Biochemist: An aspartate on one of the target's helices sits among basic side chains at the site this nanobody faces. The target is a TIR domain-containing protein from Eubacteriales, possibly just one domain of it.

Its sequence is: MAGDYLRRRIFISYTLRDNELTIEILSRLKGMLQLLGIETFIDIIDNRTSKEHQKRLYKWLTDADYLYLIETTKTYYSPWVKKELDFANRLNIPIIKVSLHDIKYFLAHPINMTVKVIFNNAYEYTTIIN

The starting nanobody is: DVQLVESGGGLVQPGGSLRLSCAASESISGINRLAWYRQGPGEQRELVAVIRRRSPPAYADSVKGRFTISRDNAKNMVYLLMSNLRPEDTAVYYCNRDSDAPWGQGTQVTVSS

This is the structural model for those sequences.
Amino acid sequence: MAGDYLRRRIFISYTLRDNELTIEILSRLKGMLQLLGIETFIDIIDNRTSKEHQKRLYKWLTDADYLYLIETTKTYYSPWVKKELDFANRLNIPIIKVSLHDIKYFLAHPINMTVKVIFNNAYEYTTIIN
Amino acid sequence: DVQLVESGGGLVQPGGSLRLSCAASESISGINRLAWYRQGPGEQRELVAVIRRRSPPAYADSVKGRFTISRDNAKNMVYLLMSNLRPEDTAVYYCNRDSDAPWGQGTQVTVSS
């Protein structure tokens, strides 16, 4: 596995309100990214405690390398997504937008295609897939 | 894991300037995010400034316009130039990738007349 110098922290911003995105898809995405040495935060999976739920979320977002926005029908109507995007913009955290169709496509295809989509603008990720 | 060693702290009068340095044990050119944090007496550690490879630097509101983060990948260095220092900037300053990576010793900055 790649060492800590290749570590990336990706905050996943999403909504489940439109019944398009599922926890199963999110879990598969997390697992695939973990194989690439990429650490993710997905609130429904990673933030299961009742104590200081929002504080933990924003601490992780503050440390993130990227915010990965999964676009579905009601994404931009979610107040949680809006707050997360506003916070990311204040810290100049790069926002990478992908559709649910793209995610499903990449989960079904070779892992090198997934890396390319997720980190299309990241200079260092071409060395990982090579 | 890359090791990051902070230096350049000291005692300075209000309105003064300091430049903090962070020396890396290996190449930082492959590291996307590097940041300065600080911890004041009795406070939690907080983000001060962050620099990524492809984004403008970002700063905590309390230091905007006064502090400048930079990185020199060729020298494996990260810098924090602090200007117009105030007593509330008194803290131990840390360089790290994120708040979960191992912390160095930090460097003390004390702003006092």

How do they meet?

Structural biologist: The structures are models, and any gain, loss or retention of binding is computed rather than measured. Numbering runs sequentially along each chain, not by an antibody scheme.

Your aspartate is target D63, contacted by binder R33 in CDR1, framework Y37, and D98 and S99 in CDR3. Binder D98 and D100 reach the target's basic patch of R7, R9 and K59, while CDR2 lies along target L91, N92 and I93.

Biochemist: Binder R97 hydrogen-bonds to the backbone of target D4 and sits near the similarly charged target R7. What happens to binding in the R97->M mutant?

Structural biologist: It likely stays put, so the starting sequence remains the working design. M97 and binder V2 now rest against target Y5, while other contacts shift and binder R53 loses its salt bridge to target E124. New packing and less repulsion may offset the lost polar contacts.

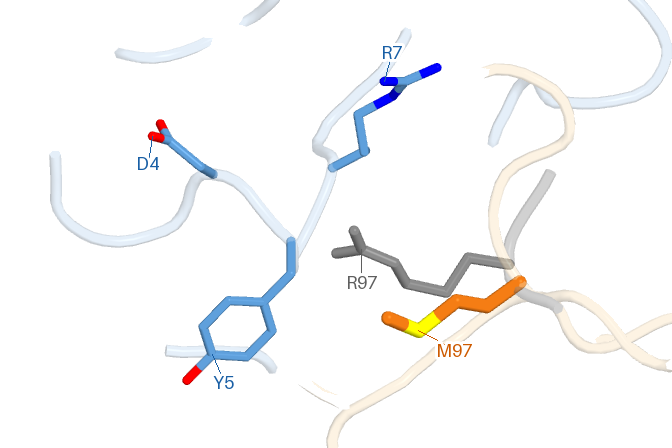
R97->M near target D4, Y5 and R7, with the old side chain gray, the new one orange and target residues blue. Dashes in these pictures mark polar contacts in a single prediction; the discussion ignores those that don't recur across predictions.

Biochemist: Binder P57 makes a backbone hydrogen bond to target N92. Would ordering P57->L together with R97->L, beside target D4, give me a better binder?

Structural biologist: No, a worse one is predicted, with no reliable placement on the target. Proline may hold CDR2 in shape for that hydrogen bond, but I can't separate the two mutations.

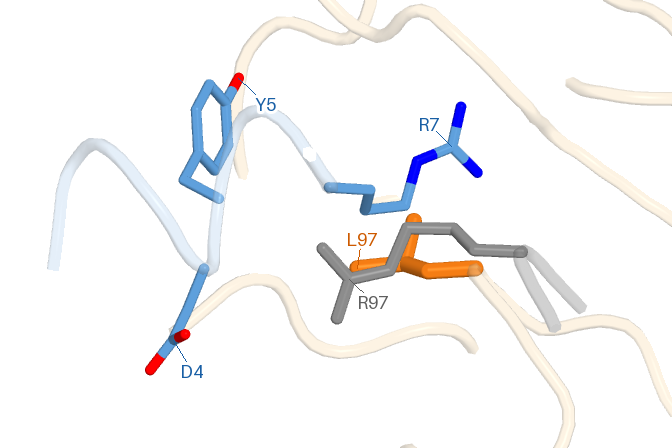
R97->L beside target D4, Y5 and R7.

Biochemist: I'm deciding whether to order R33->T. Binder R33 forms a salt bridge with target D63 and hydrogen-bonds to the backbone of T62 and D63. Does the mutant bind better or worse?

Structural biologist: Far worse; predicted binding drops sharply, and no dependable pose emerges. Threonine is neutral and probably too short to replace those interactions.

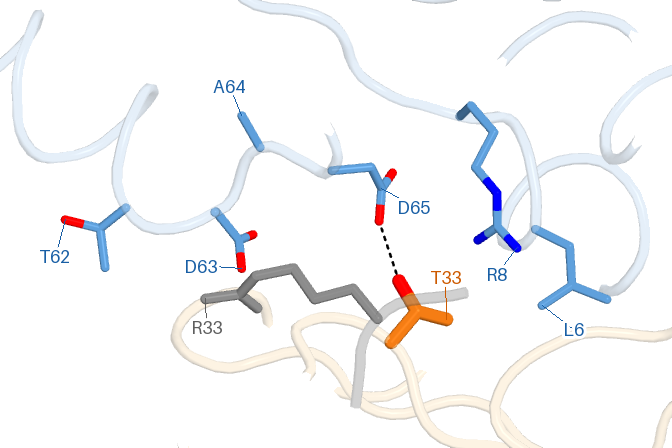
R33->T with target T62, D63, A64 and D65.

Biochemist: Binder S55, in CDR2, only grazes target N92 and P94. What happens with S55->D?

Structural biologist: Binding likely goes down a long way. Such faint contacts don't explain the loss, and the mutant's pose is uncertain. One possibility is that aspartate must shed water beside this target loop without gaining a positive partner.

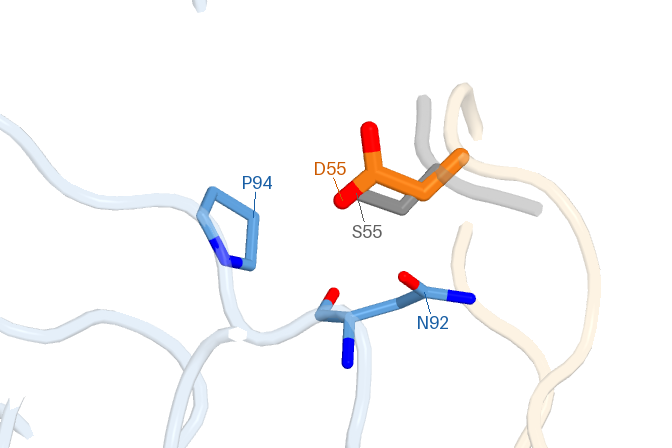
S55->D overlaid on the earlier design's pose, beside target N92 and P94.

Biochemist: Binder R53 pairs with target E124, and binder R97 reaches the target's D4 backbone. Would R53->S with R97->G give me a better binder?

Structural biologist: No, I expect a far worse one, and the model can't place it convincingly. Serine gives up the salt bridge and glycine may loosen CDR3. Either or both could be responsible.

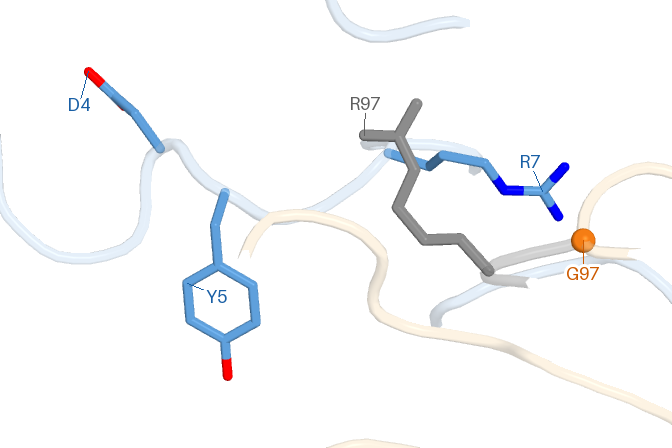
R97->G near target D4, Y5 and R7.

Biochemist: I'm considering R33->I, replacing the arginine that meets target T62 and D63. Better or worse than the working design?

Structural biologist: Much worse, by prediction, with no settled binding geometry. Isoleucine offers hydrophobic bulk, which presumably does little for a carboxylate and backbone oxygens that need hydrogen-bond donors.

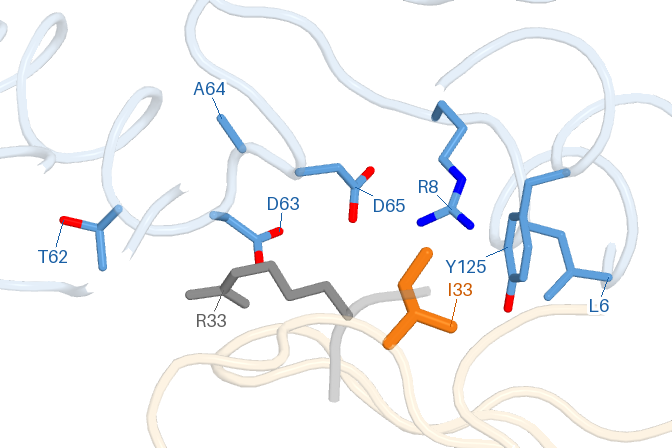
R33->I among target residues including T62, D63 and D65.

Biochemist: Binder A58, in CDR2, rests against target L91. What does A58->Y do to binding?

Structural biologist: It likely goes up, and this mutant becomes the working design. Y58 still contacts L91, and its ring probably covers the leucine better than a methyl group can. Binder D1 also moves away from the like charge of target D4. The gain comes despite losing binder R53's salt bridge to E124 and binder R52's hydrogen bond to the L91 backbone.

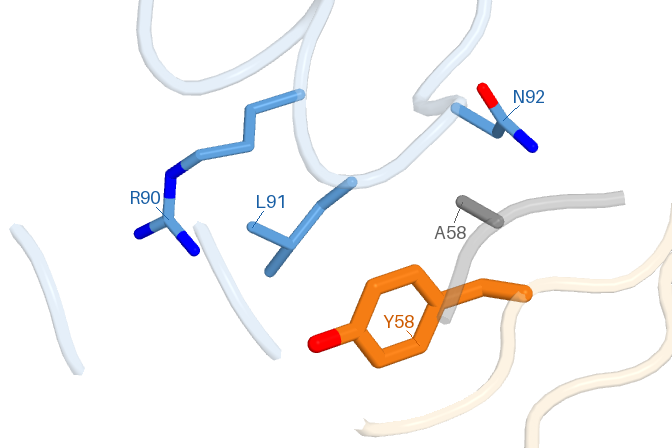
A58->Y beside target R90, L91 and N92.

Biochemist: With that tyrosine lying against target L91, would ordering Y58->I improve on what I have?

Structural biologist: No, it is predicted to bind far worse, and its placement is unreliable. Hydrophobicity alone seems insufficient. A flat ring may fit where a side chain branching close to the backbone does not.

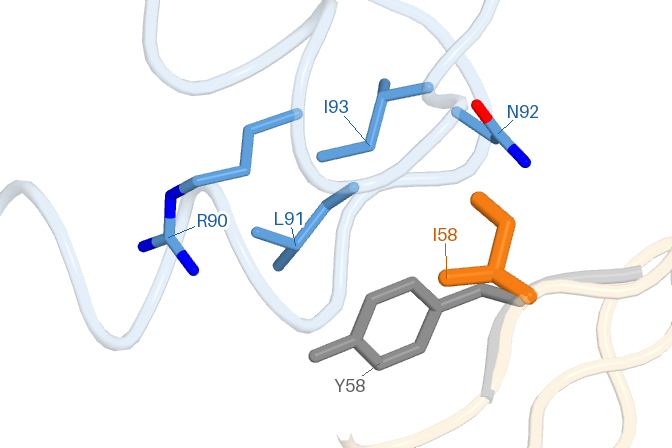
Y58->I superimposed on the earlier design's pose, with target R90, L91, N92 and I93.

Biochemist: I'm weighing G30->R with S55->G. Binder G30, in CDR1, makes a backbone hydrogen bond to target R8, and binder S55 brushes target N92 and P94. Better or worse?

Structural biologist: Better; modelled binding improves, and both mutations join Y58 in the working design. R30 lies against target D4 and L6, G55 has no lasting contact, and binder R53 regains its salt bridge to E124. Arginine may add contact surface while glycine lets CDR2 adjust, but neither can take the credit alone.

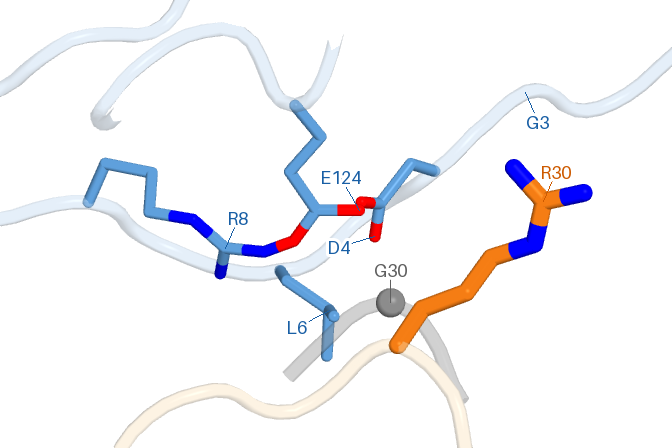
G30->R with target D4, L6, R8 and E124.

Biochemist: Binder Y58 now leans on both R90 and L91 of the target. What happens with the reversion Y58->A?

Structural biologist: Binding likely falls steeply. Alanine keeps L91 but loses R90. Binder R52 also loses a hydrogen bond to the target's N92 backbone, and binder D1 again approaches target D4. This suggests that the ring's reach helps seat the nanobody.

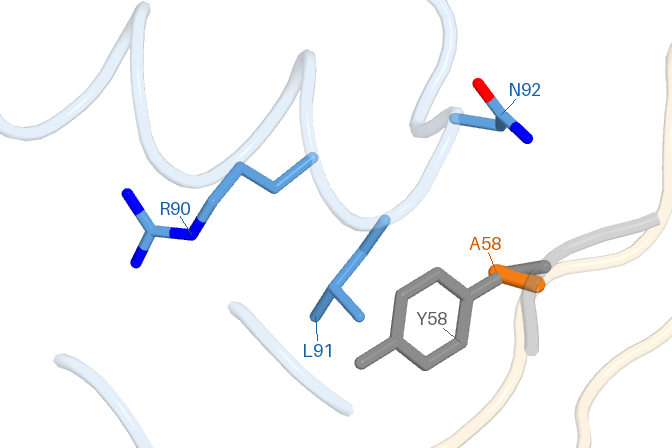
Y58->A next to target R90, L91 and N92.

Biochemist: Binder R33 still engages the target's T62 backbone and D63 side chain. Would R33->Y give me a better binder?

Structural biologist: No, a far worse one in the prediction, without a trustworthy pose. Tyrosine can donate a hydrogen bond, but it lacks the positive charge and flexibility this spot seems to need.

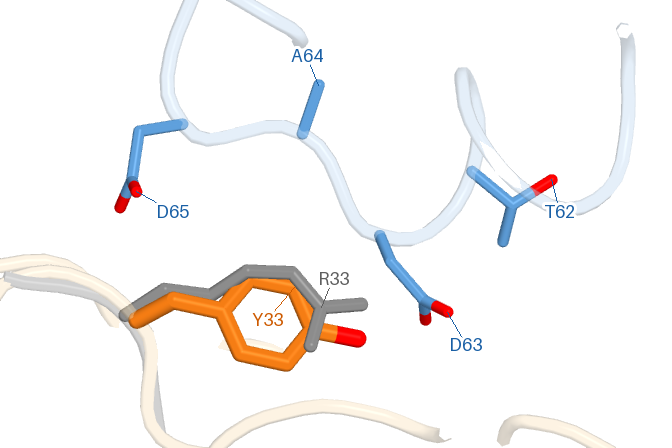
R33->Y laid over the earlier design's pose, near target T62, D63, A64 and D65.

Biochemist: I'm deciding on D98->M. Binder D98 forms a salt bridge with target R9 but also presses against the negatively charged target D63. Does binding improve or drop?

Structural biologist: It is expected to drop heavily, and no clear pose results. Losing the attraction to R9 probably costs more than relieving the repulsion from D63 returns.

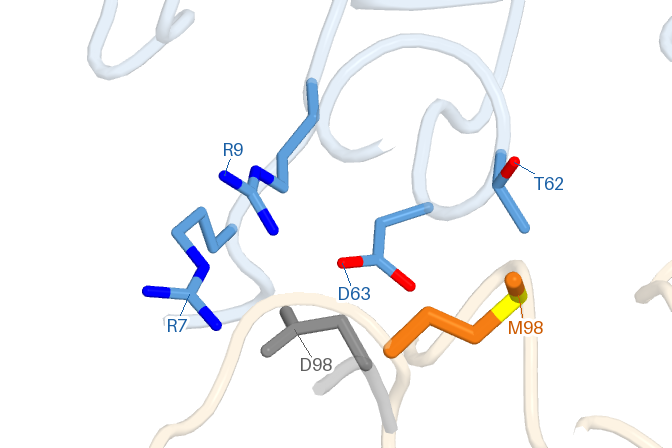
D98->M overlaid on the earlier design's pose, with target R7, R9, T62 and D63.

Biochemist: Binder N32, in CDR1, touches target R8 and hydrogen-bonds to target D65. What happens to binding with N32->E?

Structural biologist: It likely goes up, so E32 enters the working design. The glutamate lies against target D65 and Y66 and hydrogen-bonds to Y66. Charge alone would argue against an acid beside D65, but the longer side chain may compensate by reaching the tyrosine.

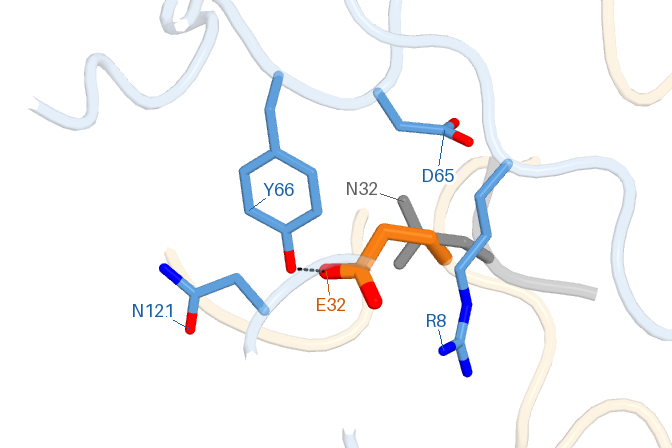
N32->E among target R8, D65, Y66 and N121.

Biochemist: Binder S29 has no persistent target contact, while binder R33 holds target T62 and D63. Would ordering S29->G with R33->K give me a better binder?

Structural biologist: No, an equivalent one is predicted, so the working design keeps S29 and R33. G29 makes no stable contact either. K33 hydrogen-bonds to the D63 backbone and forms a salt bridge with target D65, while binder Y37 loses its hydrogen bond to D63. Another long, positive side chain apparently can serve here, at least alongside G29.

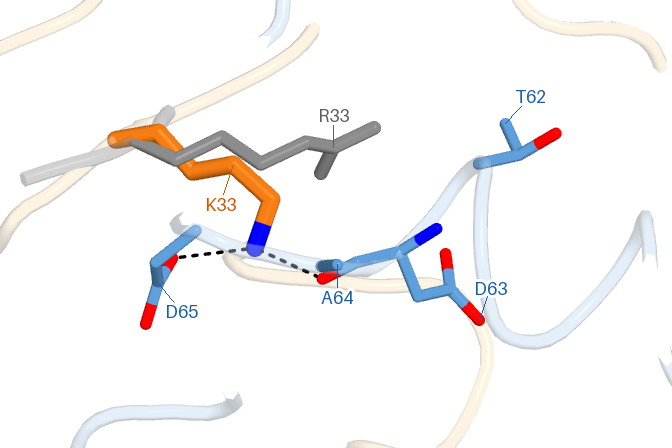
R33->K beside target T62, D63, A64 and D65.

Biochemist: Suppose I order R33->Y with E32 now next door, again replacing the arginine that contacts target T62 and D63. Better or worse?

Structural biologist: Far worse; computed binding drops, and the pose is again unresolved. The new neighbour doesn't appear to remove the need for a positive charge.

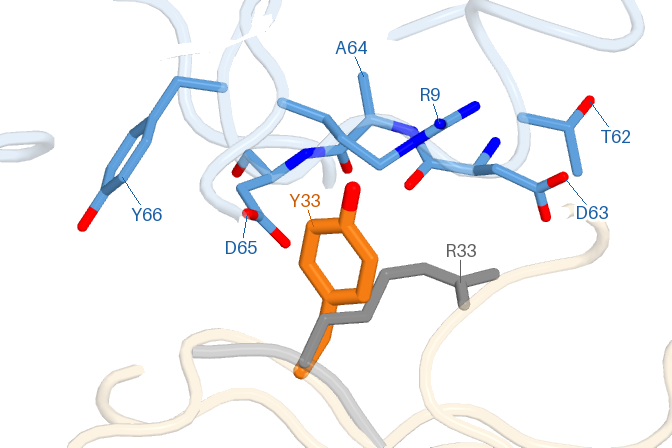
R33->Y placed on the earlier design's pose, with target R9, T62, D63, D65 and Y66.

Biochemist: Which design comes out best overall?

Structural biologist: The one carrying G30->R, N32->E, S55->G and A58->Y. It is predicted to bind far better than the start, with moderate confidence in the modelled interface.

Its sequence is: DVQLVESGGGLVQPGGSLRLSCAASESISRIERLAWYRQGPGEQRELVAVIRRRGPPYYADSVKGRFTISRDNAKNMVYLLMSNLRPEDTAVYYCNRDSDAPWGQGTQVTVSS

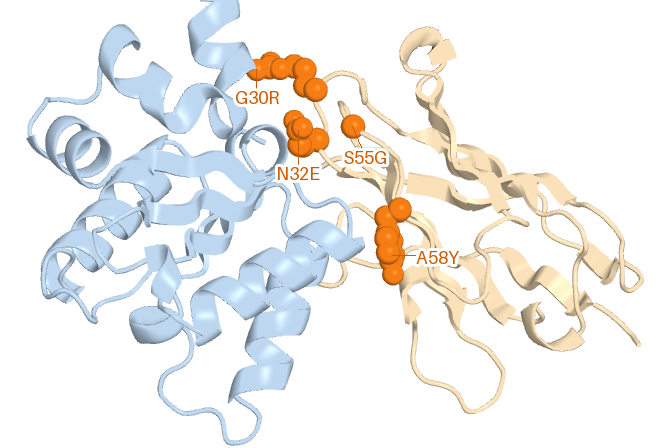
The whole final complex, with the target pale blue, the binder pale orange and side chains that differ from the start as orange spheres.

Biochemist: So what does this target want from a binder?

Structural biologist: The predictions favor matched charges around target D63: a long, positive side chain at binder position 33, and an acid at binder 98 facing target R7 and R9. Binder Y37, S99 and D100 complete that polar network, and binder R52 hydrogen-bonds to the target backbone nearby, though no mutant tests these four.

They also favor tyrosine at binder 58 across target R90 and L91, and glutamate at binder 32 reaching target Y66. Binder R30 and G55 are supported only as a pair, and R30's partner is uncertain, since it shifts to target Y125 in the final model. Binder position 97 tolerates methionine.

In the binder, the predictions argue against neutral residues at 33, methionine at 98, alanine or isoleucine at 58, and aspartate at 55. Keeping P57 and R53 is prudent, although each is only ever changed together with R97.